The target is an Hpt domain-containing protein from Nocardioides.

Target sequence: MSDLIDTPPAVFDPGALVSLTGHADDEEFALVLAGRYLRLLPERVRRVHAALHADDPDEAMDAVLSLKVSSNTVGAHEIATIGAAIERHLRRVDLPGAHRAAGDLPPAAERLAREISAYLAV

Starting nanobody sequence, numbered sequentially along the chain: QVQLVESGGGLVQAGGSLRLSCAASGYTSRILSTGWYRQAPGKERELVAGILTRDGFTYYADSVKGRFTISRDNAKNTVYLQMNSLKPEDTAVYYCAARLSGSSRVAYWGQGTQVTVSS

The predicted pose of the binder on its target:
Amino acid sequence: MSDLIDTPPAVFDPGALVSLTGHADDEEFALVLAGRYLRLLPERVRRVHAALHADDPDEAMDAVLSLKVSSNTVGAHEIATIGAAIERHLRRVDLPGAHRAAGDLPPAAERLAREISAYLAV
Amino acid sequence: QVQLVESGGGLVQAGGSLRLSCAASGYTSRILSTGWYRQAPGKERELVAGILTRDGFTYYADSVKGRFTISRDNAKNTVYLQMNSLKPEDTAVYYCAARLSGSSRVAYWGQGTQVTVSS
Repeated sequence: MSDLIDTPPAVFDPGALVSLTGHADDEEFALVLAGRYLRLLPERVRRVHAALHADDPDEAMDAVLSLKVSSNTVGAHEIATIGAAIERHLRRVDLPGAHRAAGDLPPAAERLAREISAYLAV
Repeated sequence: QVQLVESGGGLVQAGGSLRLSCAASGYTSRILSTGWYRQAPGKERELVAGILTRDGFTYYADSVKGRFTISRDNAKNTVYLQMNSLKPEDTAVYYCAARLSGSSRVAYWGQGTQVTVSS
């Protein structure tokens, strides 16, 4: 696997999907999983922002953890890293910091959508 | 083997619409995804839109989002690209391509259909 210590987090690492499908050896499953993740991504990002705007840190934590876990599962490490930053700010009760970190989600989601779309393409 | 035949190209004024068709024949049950690509003179071929066979998930290049719609008719093994609000920069040869399951990432390409958008 790649050396994550010396590099910024990958926008999209399809190696994570390969690991998930190694037992099934099912190319179609990897494509479906990537597509499903991409379909759900806007709502997951929206949920984080809505919770922060409602000043609801318990809901914000739930939303961020859901985003972080699903993102790591498909190899979306950049978004997972942003989620981890938001999580740390929430645990410190640093709501302004959580808002600033969440501001990184929309451009990261656009980058991810392009990379997953390229992965789905021939 | 899979054969892909594109149709529906032509000349249209800016702001107009065209619908491209990609009819597949042969071992079509092995198609995992179908996509539309385009190549303008002097440029590299680029993804326009694609659709997964199993669940119908669609994806688009940024330059066409909101204007183009890809869809599939399972009974006819045909994938469509509805192109609305066309711009002169959409002028290109449009190709259909299919990714098949099995050995390696084999892609089959159609011969292309010309789309020309006049100002």

Every structure and binding outcome described here is a computational prediction, not a measurement.

How does the S33G mutant compare with the starting nanobody in predicted affinity? It outperforms it and becomes the incumbent, the design on which further substitutions are made. The serine, in CDR1, only grazes the target's L120, and the glycine has no steady target contact. The contacts don't explain the gain, though a smaller residue may give its neighbours room to settle.

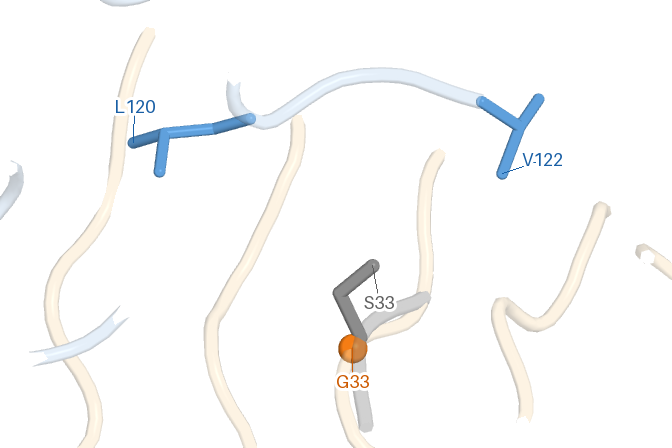
S33G near target L120 and V122, with the old side chain in gray, the new residue in orange and the target's residues in blue. Dashes in these pictures mark polar contacts in a single prediction; the text counts only contacts that most of the models share.

Does R99Y favour or disfavour binding? It strongly disfavours predicted binding. In the incumbent, this CDR3 arginine forms a salt bridge with target E27, lies against L31 and V122, and hydrogen-bonds to the backbone of Y119 and L120. The mutant has no reliable pose, plausibly because tyrosine supplies neither the positive charge nor arginine's fan of hydrogen-bond donors.

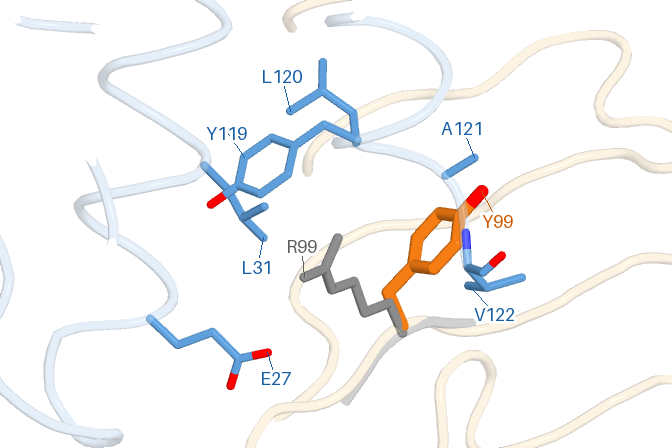
R99Y laid onto the incumbent's pose, with target E27, L31 and Y119 through V122.

Does the F57N mutant gain or lose affinity? It is predicted to lose affinity. F57, in CDR2, rests against the target's G35, L38, R39 and L120. Asparagine instead hydrogen-bonds to R39 and the backbone of G35. Meanwhile, binder L47 loses its packing with target A121, and binder Y59 with S117 and A121. The new polar bonds apparently cannot repay the lost packing.

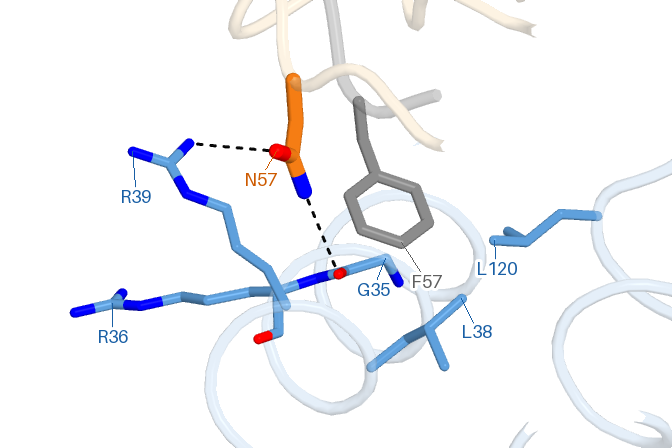
F57N beside target G35, L38, R39 and L120.

What does F57S/R105D do to affinity? It lowers predicted affinity sharply, leaving no credible binding arrangement. Serine removes the ring at position 57, while aspartate reverses the charge of a CDR3 arginine that hydrogen-bonds to the backbone of target Y119 and A121. Either loss could be costly, and this mutant cannot separate them.

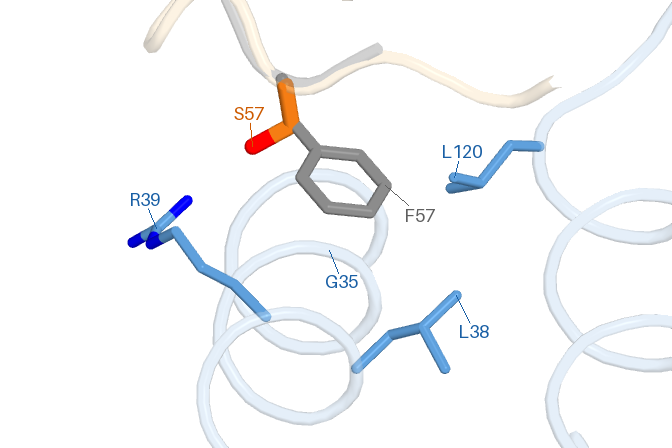
F57S from the double mutant, overlaid on the incumbent's pose with target G35, L38, R39 and L120.

Is the D55N mutant predicted to bind more strongly? No, it is predicted to bind far more weakly, and its position on the target becomes uncertain. D55, in CDR2, only brushes target V32 and R39, so direct contacts explain little. Because asparagine is similar in shape but neutral, attraction to the positive R39 may be what is missing.

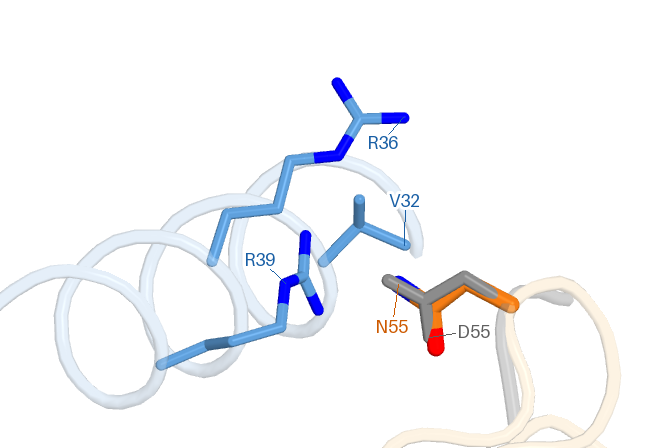
D55N superimposed on the incumbent's pose, near target V32, R36 and R39.

How does G33Q measure up against the incumbent? It falls far short in predicted affinity, with no dependable pose. The binder's G33 has no steady target contact to lose, so crowding by glutamine is a reasonable guess. That fits the order at this position: glycine, then serine, then the much larger glutamine.

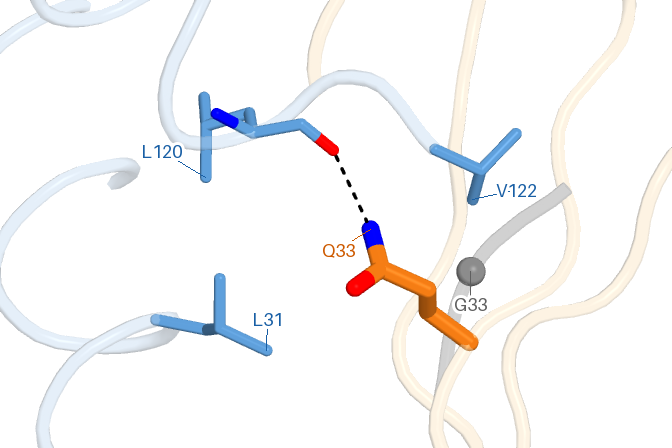
G33Q with target L31, L120 and V122.

Does Y59N help or hinder binding? It greatly hinders modelled binding. This CDR2 tyrosine sits against target S117, L120 and A121 and hydrogen-bonds to the backbone of L120. With asparagine, no convincing complex emerges. Its short amide can form hydrogen bonds but probably cannot replace the ring's reach and broad surface.

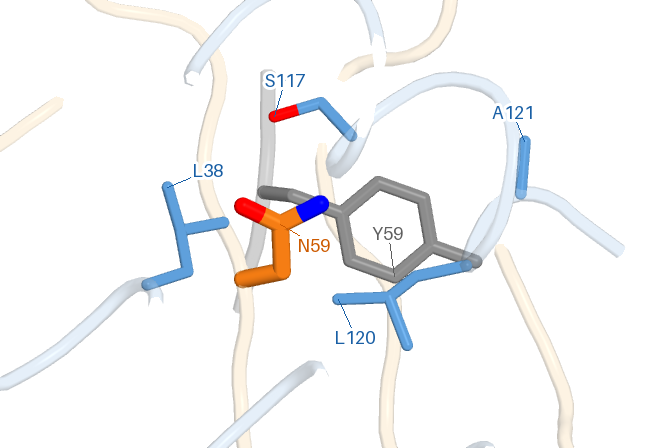
Y59N alongside target L38, S117, L120 and A121.

Does the R54H mutant gain affinity or lose it? Neither: predicted affinity is about the same, and the incumbent stays. The CDR2 arginine leans on target E28 and V32, while histidine keeps only the V32 contact. This suggests that neither the E28 contact nor a full positive charge is essential here.

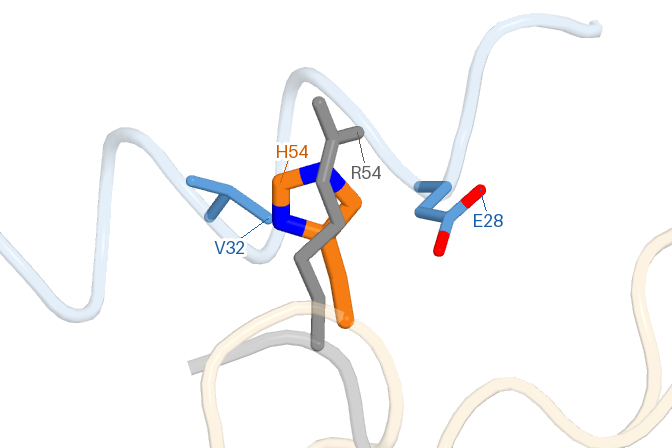
R54H next to target E28 and V32.

What effect does L32G/G102I have on affinity? Computed affinity drops steeply, and the mutant cannot be placed with confidence. L32, in CDR1, packs against target E27, E28 and L31, and glycine removes that side chain. G102, in CDR3, hydrogen-bonds through its backbone to target E27, an arrangement that a bulky isoleucine might distort. Either or both could be responsible.

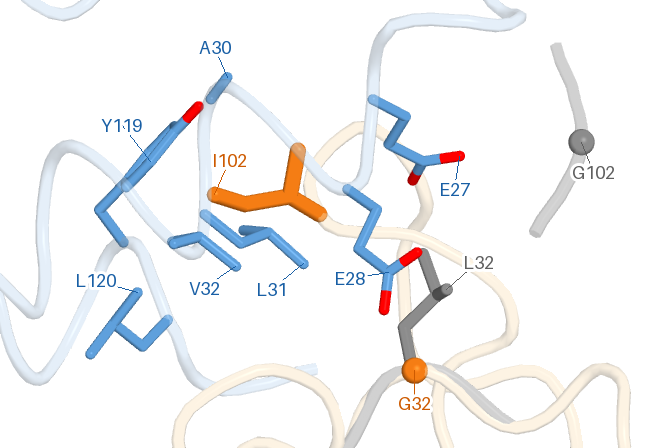
L32G/G102I laid onto the incumbent's pose, with target residues including E27, E28 and L31.

Is F57L expected to strengthen binding? No, predicted binding is far weaker, with no trustworthy pose. Leucine is hydrophobic too, but its branched side chain may not reproduce the flat ring's fit against target G35, L38, R39 and L120. Even asparagine fares less badly, perhaps because its hydrogen bonds offer some compensation.

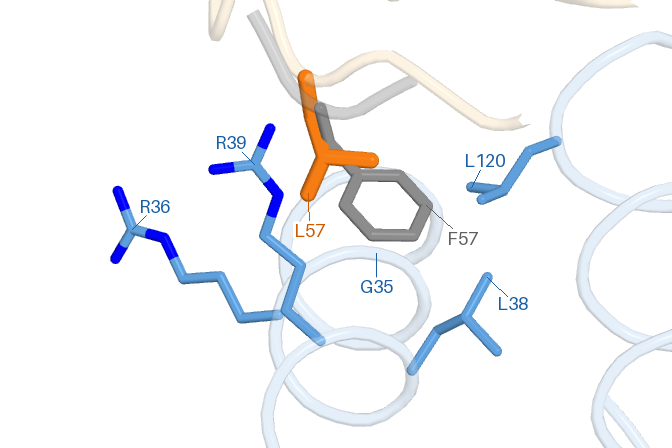
F57L among target G35, L38, R39 and L120.

How does the Y59L mutant compare with the incumbent? It falls short in predicted affinity. Leucine still touches target L120 but gives up S117, A121 and the backbone hydrogen bond. Binder Y37 and W109 also lose their packing with target A121 and V122, respectively, although binder D55 gains some with V32. The loss is milder than with Y59N, so hydrophobic bulk seems to do part of tyrosine's job.

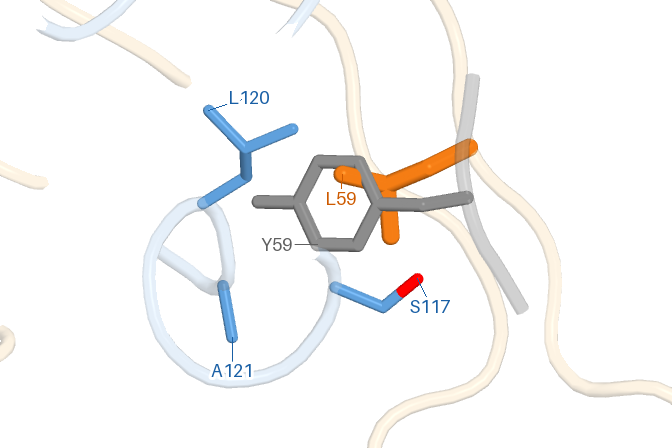
Y59L beside target S117, L120 and A121.

Is L52N/R54G favourable or unfavourable for binding? It is predicted to be very unfavourable, and no clear binding mode remains. In CDR2, a polar residue replaces the leucine that contacts target L31, while glycine removes the side chain that meets E28 and V32. Lost packing is a likely cause, but the blame cannot be divided between the substitutions.

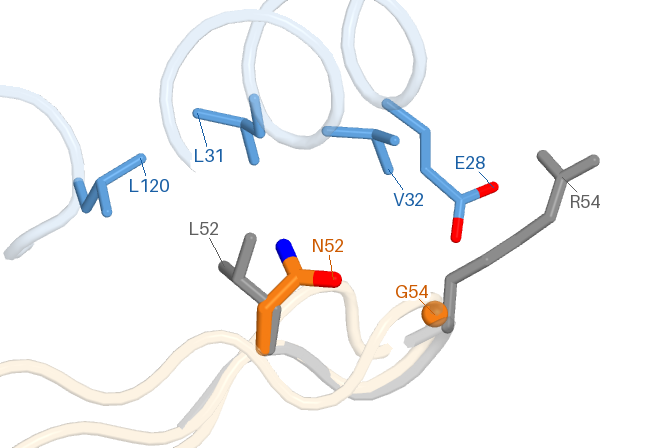
L52N/R54G overlaid on the incumbent's pose, with target E28, L31, V32 and L120.

Does the F57L/S101D mutant gain or lose affinity? It loses heavily in the prediction and finds no reliable pose. S101, in CDR3, lightly touches target E27, so aspartate could bring like charges together. However, F57L alone already causes a large loss, so all we learn about S101D is that it provides no rescue.

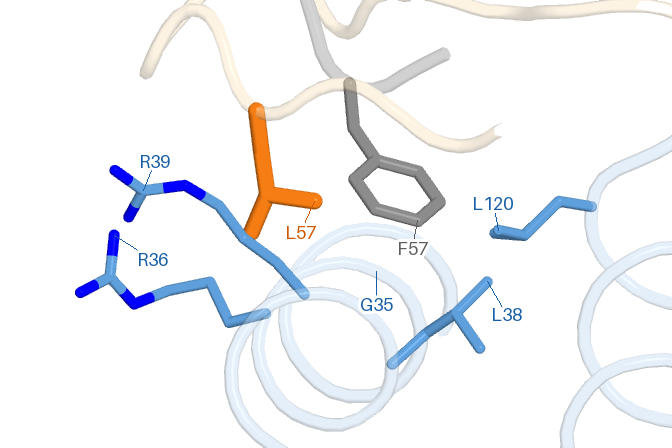
F57L from the double mutant, with target G35, L38, R39 and L120.

What does R54N do to affinity? It lowers predicted affinity greatly. Arginine's packing against target E28 and V32 gives way to an uncertain pose. Since histidine is tolerated, charge alone is an unlikely explanation. The position may need a side chain large enough to cover the target's V32.

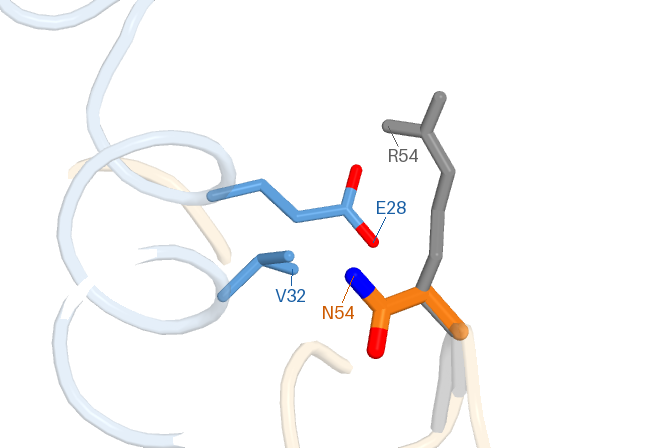
R54N superimposed on the incumbent's pose, near target E28 and V32.

Is the L100N mutant predicted to bind more tightly? No, it appears comparable and is not kept. Leucine and asparagine at this CDR3 position both merely skim target E27, which suggests that the leucine's hydrophobic surface contributes little to the interface.

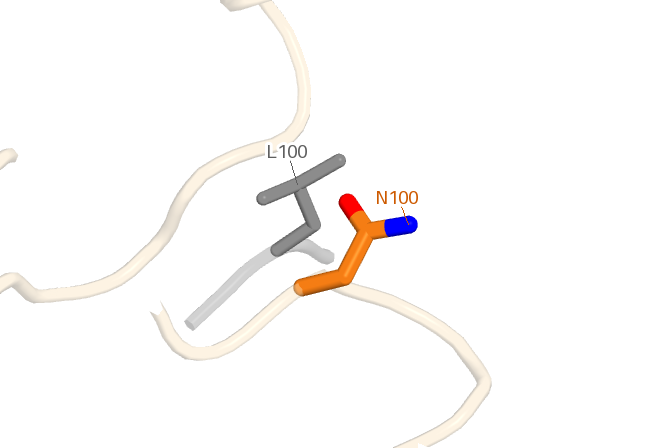
L100N, with no target residue close enough to be drawn.

How does L100G stand against the incumbent? It comes out ahead in predicted affinity and joins S33G in the new incumbent. Glycine, like leucine, makes only glancing contact with target E27, so the contacts offer no explanation. Given that asparagine changes little, glycine's backbone freedom or small size may help CDR3 adopt a suitable shape.

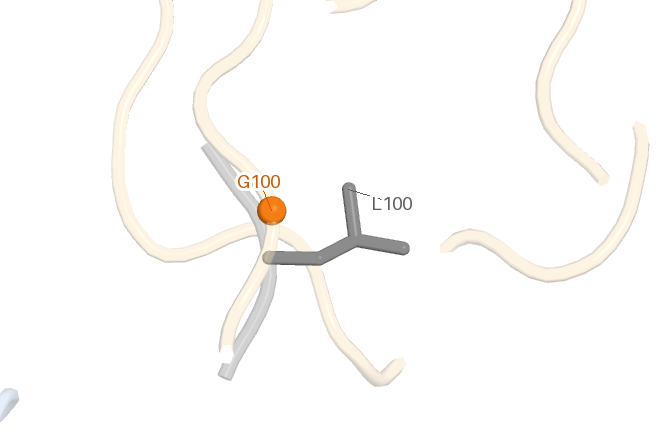
L100G, with no target residue near enough to appear.

Does T53S/V106T favour or disfavour binding? It favours predicted binding, and both substitutions are kept. In CDR2, T53 has no steady target contact, whereas serine just reaches target E28. Position 106, in CDR3, has none as either valine or threonine. So small a change in contacts hardly explains the gain, and neither substitution can be credited alone.

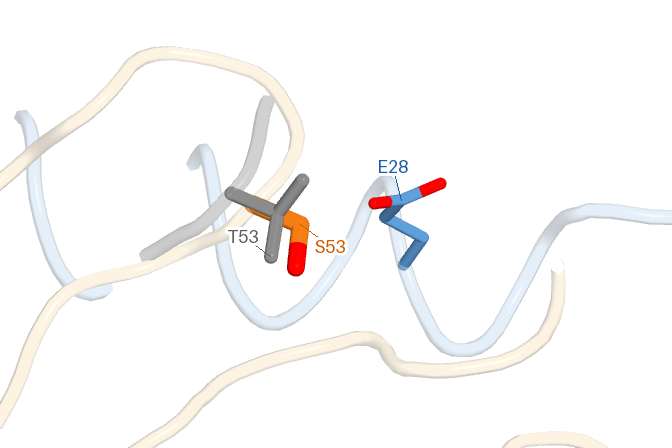
T53S from the double mutant, near target E28.

The best design overall is S33G/T53S/L100G/T106-bearing, with that threonine supplied by V106T. It is predicted to bind far better than the starting nanobody, although its modelled interface is only moderately confident.

Final sequence: QVQLVESGGGLVQAGGSLRLSCAASGYTSRILGTGWYRQAPGKERELVAGILSRDGFTYYADSVKGRFTISRDNAKNTVYLQMNSLKPEDTAVYYCAARGSGSSRTAYWGQGTQVTVSS

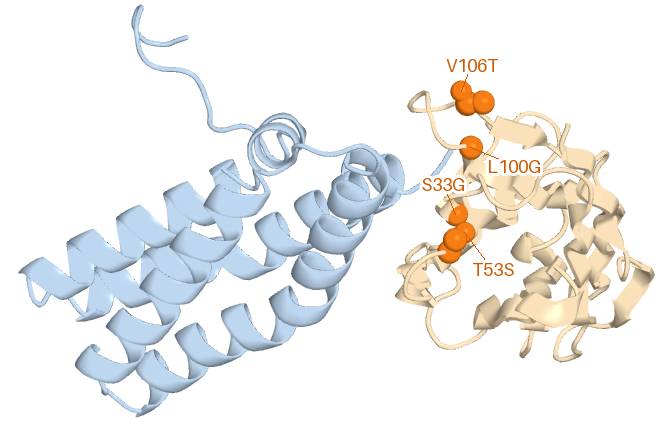
The final complex, with the target in pale blue, the binder in pale orange and the side chains that differ from the start as orange spheres.

So what does this target want from a binder? The predictions favour aromatic side chains at binder positions 57 and 59: phenylalanine against target G35, L38, R39 and L120, and tyrosine along S117, L120 and A121. They favour arginine at binder position 99, pairing with target E27 and bonding to the backbone near the C-terminus, and aspartate over asparagine at binder position 55. Position 54 accepts arginine or histidine against target V32.

Other contacts persist in the final model without having been tested singly. The binder's L32 and L52 cover target L31, its G102 backbone bonds to target E27, and its R105 bonds to the backbone of target A118 and A121. Framework residues Y37, L47 and W109 cradle the target's last two residues, A121 and V122.

The predictions argue against replacing the rings at binder positions 57 and 59 with leucine or small polar residues, removing the charge at 55 or 99, placing asparagine at 54, or adding bulk at 33. They favour keeping the main contacts intact and using small residues beside them, most clearly glycine at binder positions 33 and 100.